# Designing a minibinder against an Rrf2 family transcriptional regulator from Rhodospirillales

Target sequence: MISQKAKYAFKALIFLSGRAEATVSIDDIAQSTGAPRKFLEHILLDLKAGGMVASRRGRNGGYGLAKPAGSISIGAVLRAIDGPIAPLSCISVNNYRRCDDCADEATCVVRPLFIDAYYVLLQVMDATTLADTLKPDRMRVKHVFSVL

Starting binder: SNAMDFLDALDALPKEYVRFIERWLRRKAAEAGLPSAAELGPEHLSPASYAEFRRELLAEVRRFFRKRGFEVD

Predicted structure:
């Protein structure tokens, strides 16, 4: 489910959320995340297109959060980076065979139950914010099961 | 930190989730005396039996996420 690109995106967002500055240079983000600079440039453009980060030009140029960490959904970040959220292709409706090494026959024949379980995962990701991941005790996802 | 714990959990989650569901399905089939998990699908169970397995699955999914630091209602 989580690509290397998405991992770097989350590291960048967590780093930006902890900074006092309105913007942070790409070099500082690259140093903090360990991401190659060219790769980070692509990530930040995708995050900007998704409305999670904003860029500035000039003397204090760089990147910052475009909205509060409490308004940045983990599910939205994943979609901006990797597209529709699917944990593994073996539970995908259209491309089930791509996860042959991890899937077995039982998984295939009980797909409706997997679809129900997958929907819960999507609701957890959509209800979880960047701010939730920064809390000292634990993340909190309210009302996920109220719709199931 | 809690944020790094979440990222580690999120990275591992797809494989853990699939394995959890697979193990649960195999166990439920064995408990029901069925030859395989293939018999747990809606094509092979009465609507009442399928609804019960669905309720049990969703309860286990709640537990799965609670153990991993998510609070679910």
């Amino acid at each position: 489910m989580i690509s290397q690109k998405a991992k770097y995106a989350f590291k960048a967002l967590i780093f930006l959320s902890g900074r006092a500055e309105a913007t942070v240079s790409i070099d500082d983000i690259a140093q903090s995340t360990g991401a190659p600079r060219k790769f980070l440039e692509h990530i930040l453009l995708d995050l900007k297109a998704g409305g999670m980060v904003a860029s500035r030009r000039g003397r204090n140029g760089g990147y910052g959060l475009a909205k509060p960490a409490g308004s940045i959904s983990i599910g939205a970040v994943l979609r901006a980076i990797d597209g529709p959220i699917a944990p593994l292709s073996c539970i995908s409706v259209n491309n089930y065979r791509r996860c042959d090494d991890c899937a077995d026959e039982a998984t295939c024949v009980v797909r409706p139950l997997f679809i129900d379980a997958y929907y819960v995962l999507l609701q957890v990701m959509d209800a979880t914010t960047l701010a939730d991941t920064l809390k000292p005790d634990r993340m909190r996802v309210k009302h996920v099961f109220s719709v199931l | 930190s809690n944020a790094m714990d979440f990222l580690d959990a999120l990275d591992a989650l797809p494989k853990e989730y699939v394995r959890f569901i697979e193990r649960w399905l195999r166990r439920k089939a064995a408990e029901a005396g069925l030859p395989s998990a293939a018999e747990l699908g809606p094509e092979h169970l009465s609507p009442a039996s399928y609804a019960e397995f669905r309720r049990e699955l969703l309860a286990e999914v709640r537990r799965f996420f609670r153990k991993r630091g998510f609070e679910v209602d």

All structures and binding outcomes here are computed predictions, not laboratory measurements.

## The binder's two ends

Does N2P/M4F/E71I improve complementarity with the target?

Result: Yes, predicted binding improves, and this candidate becomes the parent, the design on which further mutations are made. Binder Pro2 rests against target Pro136, which Asn2 only grazed, while position 4 has no lasting contact before or after. Binder Ile71 gives up the glutamate's salt bridge to target Arg140 and merely brushes that loop. These contacts do not readily explain the gain.

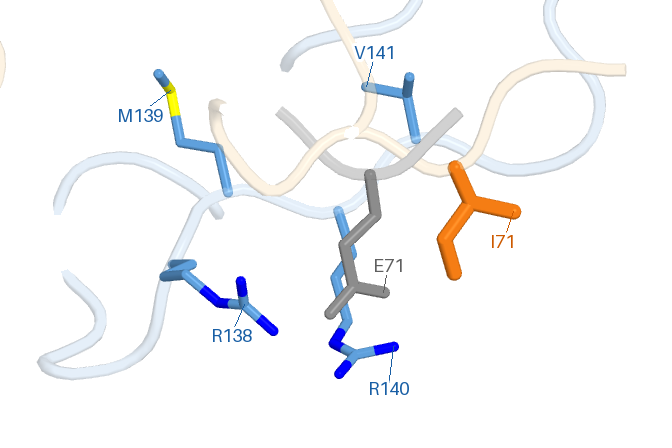
E71I beside target Arg138, Met139, Arg140 and Val141, with the old side chain in gray, the new one in orange and target residues in blue. The close-ups each come from a single predicted structure, whose polar contacts are dashed; the text follows the consensus of the predictions, so the two can differ.

A candidate should be at least as good as the parent. Does A3L/P14Q/Y17L clear that bar?

Result: No, it is predicted to fall short. The binder shifts, and its Leu3 adds target Phe10 and Thr133 to the alanine's contact with Ile14. Binder Gln14 trades target Leu88 for Pro87 and Leu121. Binder Leu17 still meets target Ala117 but loses Leu121 and the tyrosine's hydrogen bond to the Ala117 backbone. Losses along the first helix may outweigh the added packing.

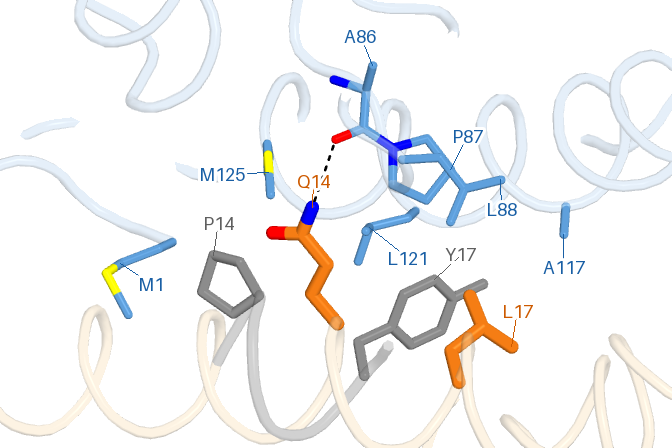
P14Q/Y17L with target Pro87, Leu88, Ala117 and Leu121.

Does I71V/D73W gain or lose affinity for the target?

Result: It gains a great deal of predicted affinity and becomes the parent. The binder shifts, and its tail forms backbone hydrogen bonds from Val71 to target Met139 and Val141, and from Trp73 to Val141. This strand-like pairing replaces the glancing contacts of binder Ile71 and the hydrogen bond from Asp73 to target His143. It plausibly drives the gain, though neither mutation can be credited alone.

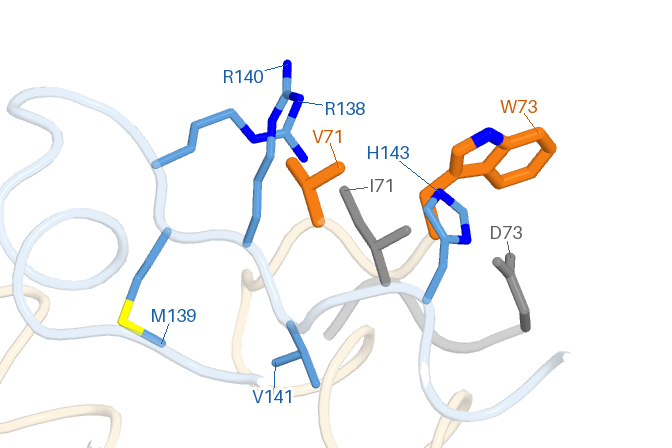
I71V/D73W near target Met139, Arg140, Val141 and His143, with the old binder overlaid on the new pose.

How does A3L/W73D fare compared with the parent?

Result: It fares better in the prediction and is the new parent. Binder Ala3 touched target Thr133 and hydrogen-bonded to its backbone. Leu3 lacks that bond but reaches Phe10 and Ile14 as well, a greasy patch that suits a larger nonpolar side chain. Binder Asp73 exchanges the tryptophan's backbone bond for a salt bridge with target Arg140, so tryptophan appears unnecessary there. Since A3L appears in this improved candidate, P14Q/Y17L is the likelier cause of the earlier setback.

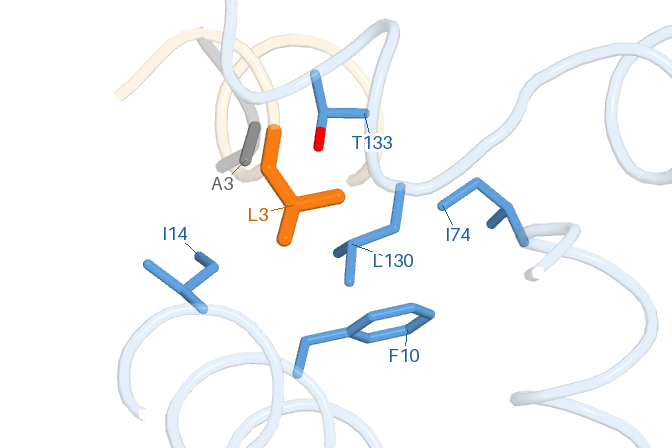
A3L among target Phe10, Ile14 and Thr133.

## The second helix and other contact points

Relative to the parent, would A38V/R54V be expected to raise or lower binding?

Result: Lower it sharply, most likely. The candidate has no reliable modelled placement, so only the old contacts offer clues. In the second helix, binder Arg54 forms a salt bridge with target Asp116 that valine cannot supply. Binder Ala38, in the connecting loop, only skims target Arg98, but a branched side chain might disturb that loop.

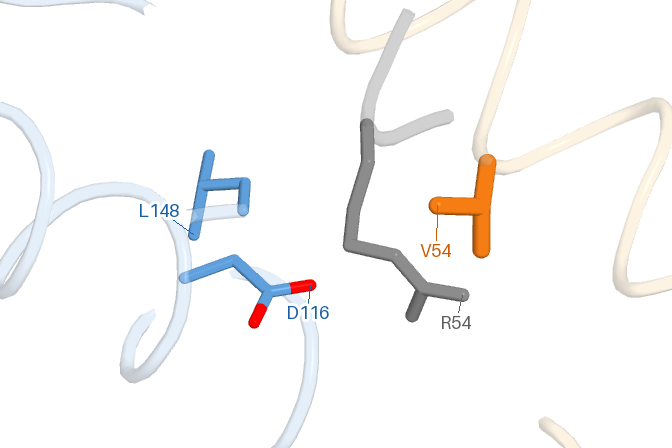
R54V near target Asp116 and Leu148, with the candidate overlaid on the parent's pose.

Does R62K/V71I give a better fit at the interface?

Result: No, predicted binding is essentially unchanged, and the parent stays. Binder Lys62 lies against target Phe145 as the arginine did, both offering a long, flexible chain. Binder Ile71 keeps the valine's contacts with target Arg138 and Arg140 and its backbone bonds to Met139 and Val141. The pairing therefore seems to accept either branched residue.

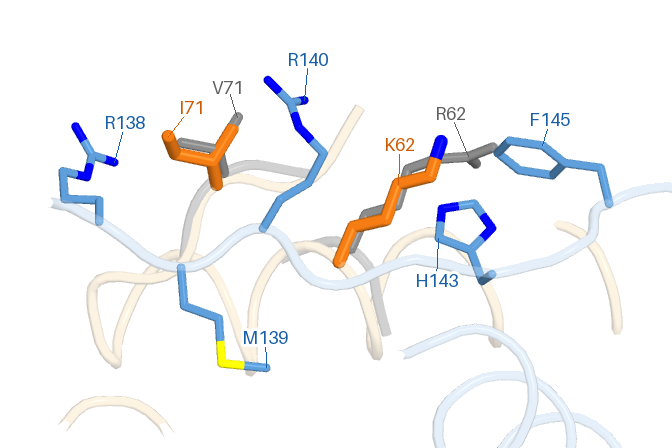
R62K/V71I with target Arg138, Met139, Arg140 and Phe145.

Is Y17F/L58R at least as good as the parent?

Result: Yes, it roughly matches the parent's predicted binding, without replacing it. Binder Phe17 keeps target Leu88 and Ala117 but has no hydroxyl to bond to the Ala117 backbone, suggesting that the ring matters more. In the second helix, binder Arg58 retains target Phe145 while losing the leucine's contacts with Val120 and Leu148, at little apparent cost.

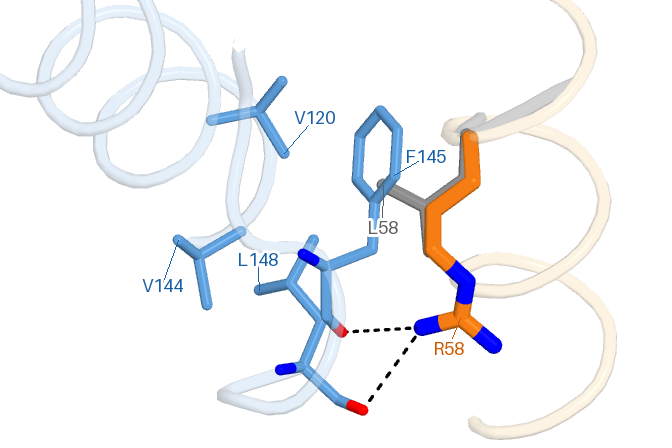
L58R near target Val120, Phe145 and Leu148.

Is affinity gained or lost with L7Y/A38L?

Result: Much of the predicted affinity is lost, and the modelled complex is too uncertain to read. In the parent's first helix, Leu7 nestles against target Ile2 and Phe10, where a bulky tyrosine with a polar tip may not fit. The binder's loop residue Ala38 is also enlarged again, so either mutation could be responsible.

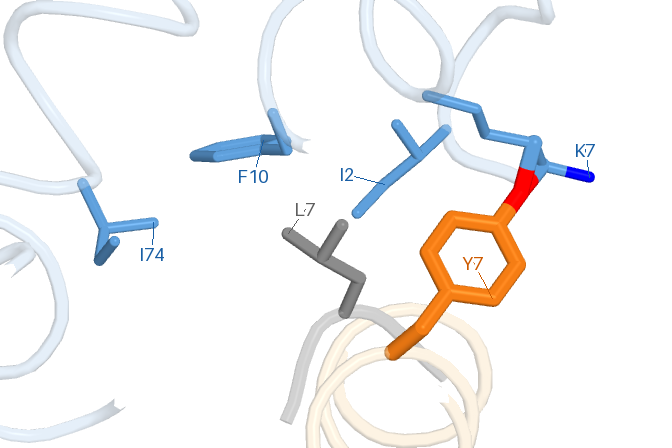
L7Y beside target Ile2, Lys7, Phe10 and Ile74.

How does Y50F/F65Y compare with the parent?

Result: It fares about equally in the prediction and is not carried forward. Both positions lie in the binder's second helix. Its Phe50 still covers target Pro112 and Leu113 but loses the tyrosine's hydrogen bond to the Val109 backbone. Binder Tyr65 meets target Val124 and Val141 just as phenylalanine did. The backbone bond made by binder Tyr17 also disappears. Ring packing seems to count for more than these hydroxyls.

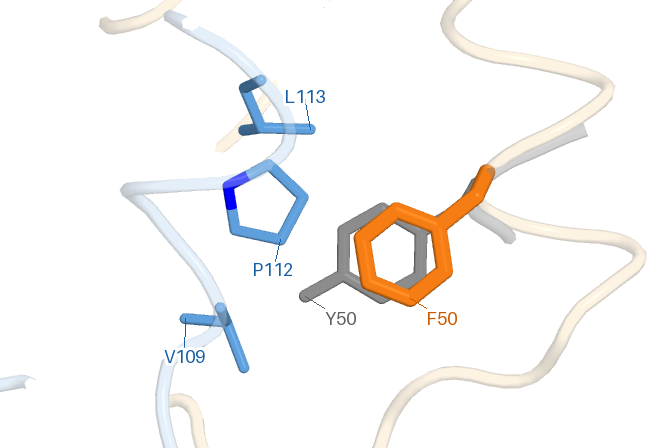
Y50F with target Val109, Pro112 and Leu113.

## The first helix

Should Y17R/I21V raise or lower binding relative to the parent?

Result: Lower it, according to the prediction. Binder Arg17 keeps contact with target Ala117 but loses Leu88 and the backbone hydrogen bond. Binder Val21 reaches the same target residues as isoleucine, Leu113 and Phe114, with less bulk. Both candidates lacking a ring at position 17 do worse, which hints at an aromatic preference, although both carry other mutations.

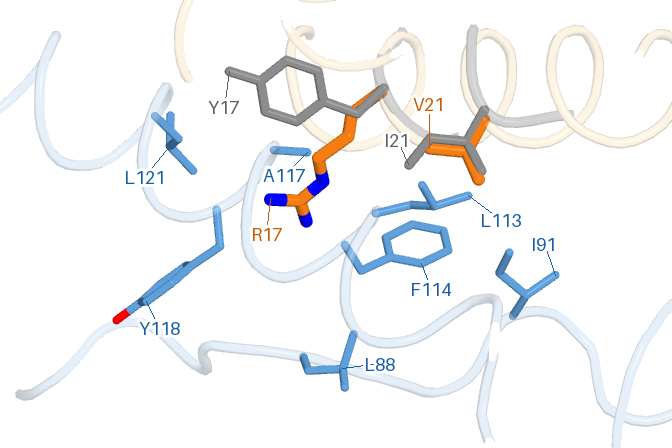
Y17R/I21V with target Leu88, Leu113, Phe114 and Ala117.

Does L3H/E22I make the binder more complementary to the target?

Result: No, predicted binding worsens greatly. Binder His3 holds only target Ile14, giving up the leucine's Phe10 and Thr133, and Ile22 loses the glutamate's contact with target Val93. Binder Pro2, Phe4 and Phe6 also lose contacts, although Asp11 gains a salt bridge to target Lys7. A polar ring on the greasy patch may unsettle the start of the helix.

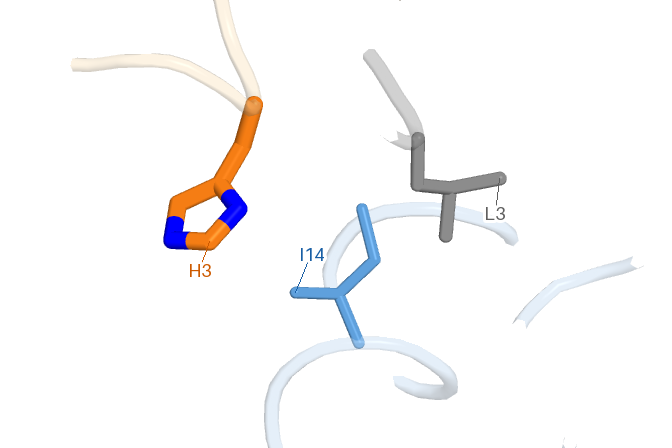
L3H beside target Ile14, with the old binder overlaid on the new pose.

Does F6L/L7A/F70Y meet the standard set by the parent?

Result: No, it is predicted to fall far short. Binder Phe6 spanned target Ile74, Val124, Thr128, Met139 and Val141, whereas Leu6, in a shifted pose, finds only Ile14. Binder Ala7 leaves target Ile2 and Phe10 for Lys11, and Tyr70 in the tail keeps target Met139 but swaps Val141 for Val124. Shrinking neighbouring hydrophobic side chains probably loosens the first helix's hold.

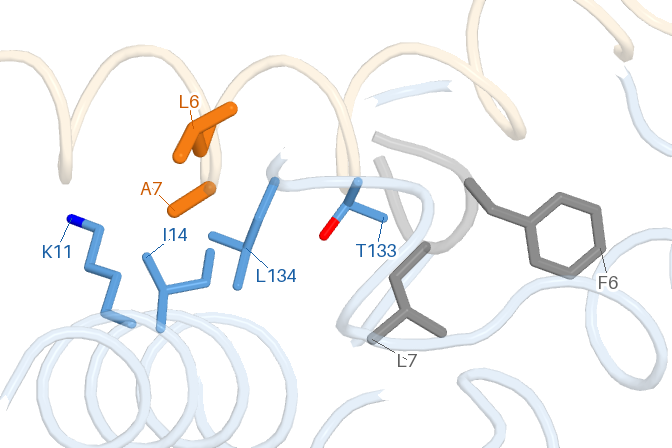
F6L/L7A near target Lys11, Ile14 and Thr133, with the old binder overlaid on the new pose.

## The connecting loop and the helices beside it

Does the E39W/L45M/R62F candidate gain or lose affinity?

Result: It loses heavily in predicted affinity, and no dependable binding arrangement emerges. In the parent's loop, Glu39 has no lasting target contact and Leu45 leans on target Val109. Binder Arg62 lies against target Phe145. A rigid ring there or an altered loop could be the problem, but the contacts cannot say which.

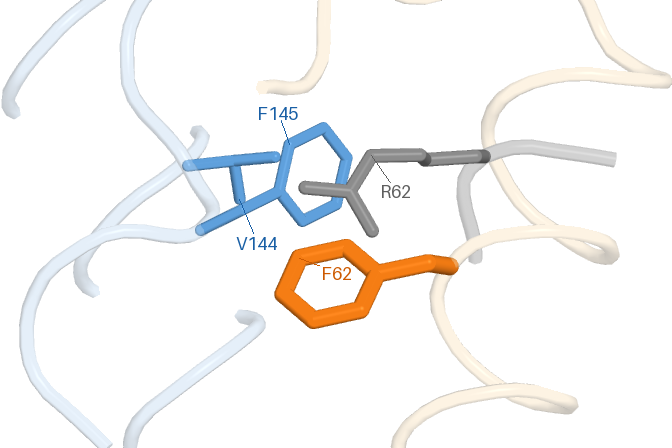
R62F near target Val144 and Phe145, with the candidate overlaid on the parent's pose.

How does L45A/L57F fare against the target, compared with the parent?

Result: It fares worse in the prediction. Binder Ala45 scarcely reaches target Val109, which the leucine covered. Binder Phe57 keeps target Ala117 and picks up Leu113, but loses Asp116 and Val120. The binder shifts, and its Leu3 loses target Phe10 and Thr133. A smaller loop residue and a bulkier helix residue may together change how the binder sits.

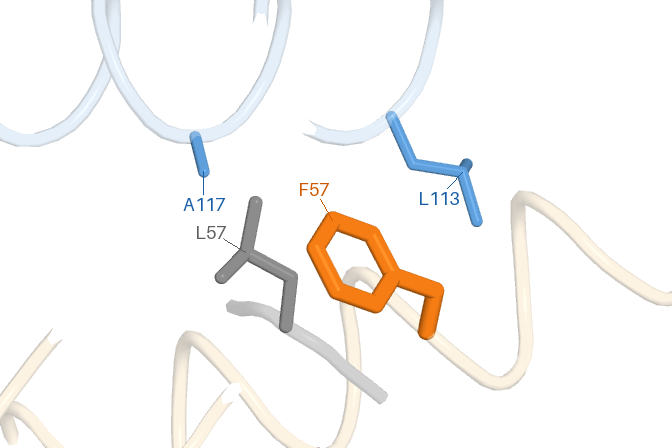
L57F with target Leu113 and Ala117, with the old binder overlaid on the new pose.

Would F53L/R62Y be expected to strengthen or weaken binding?

Result: Weaken it greatly, most likely. Binder Leu53 still touches target Leu113, as phenylalanine did. Binder Tyr62 leaves target Phe145 for His143 and a hydrogen bond to the Val144 backbone, while binder Leu57 and Leu58 both lose target Val120. Given that lysine is tolerated at position 62, the two aromatic candidates suggest a preference for a flexible, positively charged chain, though neither isolates it.

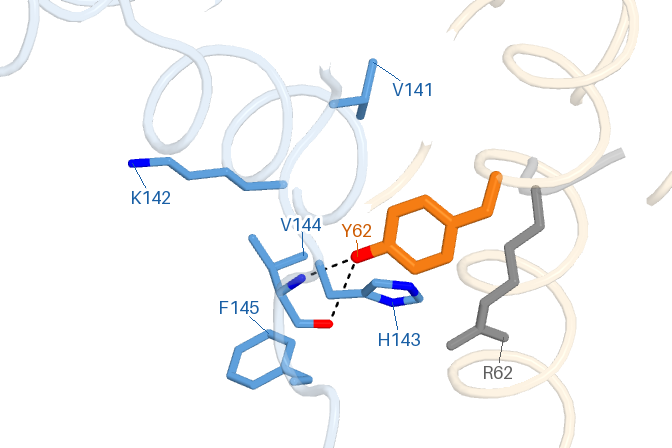
R62Y beside target His143, Val144 and Phe145.

Does F6Y/A38P improve the fit to the target?

Result: No, predicted binding is much worse. The binder shifts, and its Tyr6 keeps target Ile74 and Val141 and adds Phe145, but loses Val124, Thr128 and Met139. A hydroxyl may be unwelcome in this largely nonpolar pocket. Binder Pro38 loses the alanine's faint contact with target Arg98, and proline could also reshape the loop.

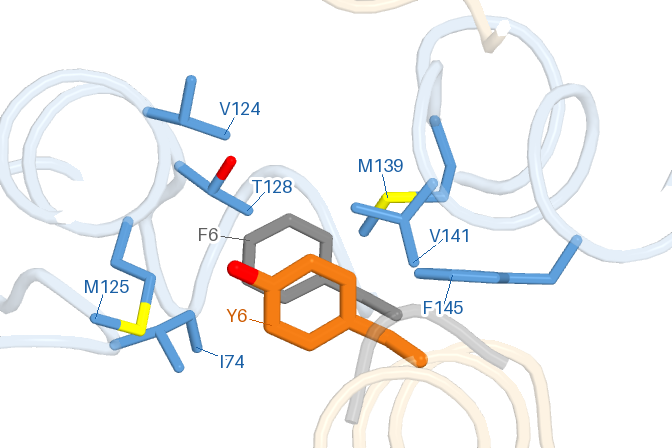
F6Y among target Ile74, Val124, Thr128, Met139, Val141 and Phe145.

## The whole interface

The best design is the parent established by A3L/W73D. It differs from the start by N2P/A3L/M4F/E71V and is predicted to bind far better, with a confidently modelled interface.

Final binder: SPLFDFLDALDALPKEYVRFIERWLRRKAAEAGLPSAAELGPEHLSPASYAEFRRELLAEVRRFFRKRGFVVD

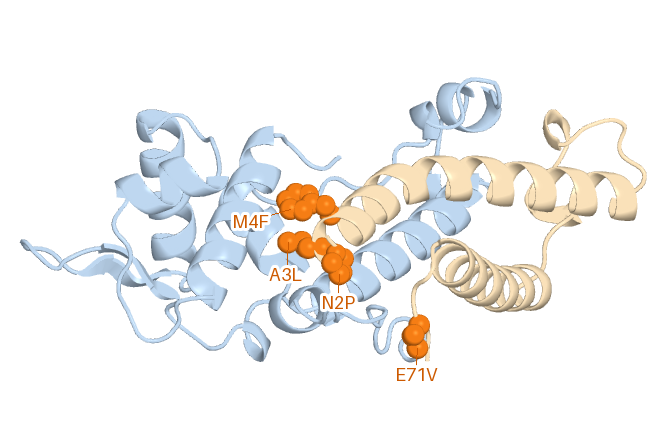
The final complex, with the target in pale blue, the binder in pale orange and side chains that differ from the start as orange spheres.

The predictions favor a broad hydrophobic face, though every lesson comes from combined mutations. On the binder's first helix, they favor Leu3 and Leu7 around target Phe10, Phe6 in the pocket by target Ile74 and Val124, and tyrosine or phenylalanine at 17 against target Leu88 and Ala117.

Further along the binder, they favor Leu45 against target Val109, aromatic rings at 50 and 65, Arg54 paired with target Asp116, Leu57 by target Val120, and arginine or lysine at 62 against target Phe145. The tail does best with valine or isoleucine at 71, its backbone bonded to target Met139 and Val141, and Asp73 near target Arg140.

The predictions argue against shrinking or adding polarity to binder positions 3, 6 and 7, removing the ring at 17, or placing one at 62. Binder Ala38 is also best left alone: it makes little contact, yet every candidate that replaces it is predicted to bind far worse.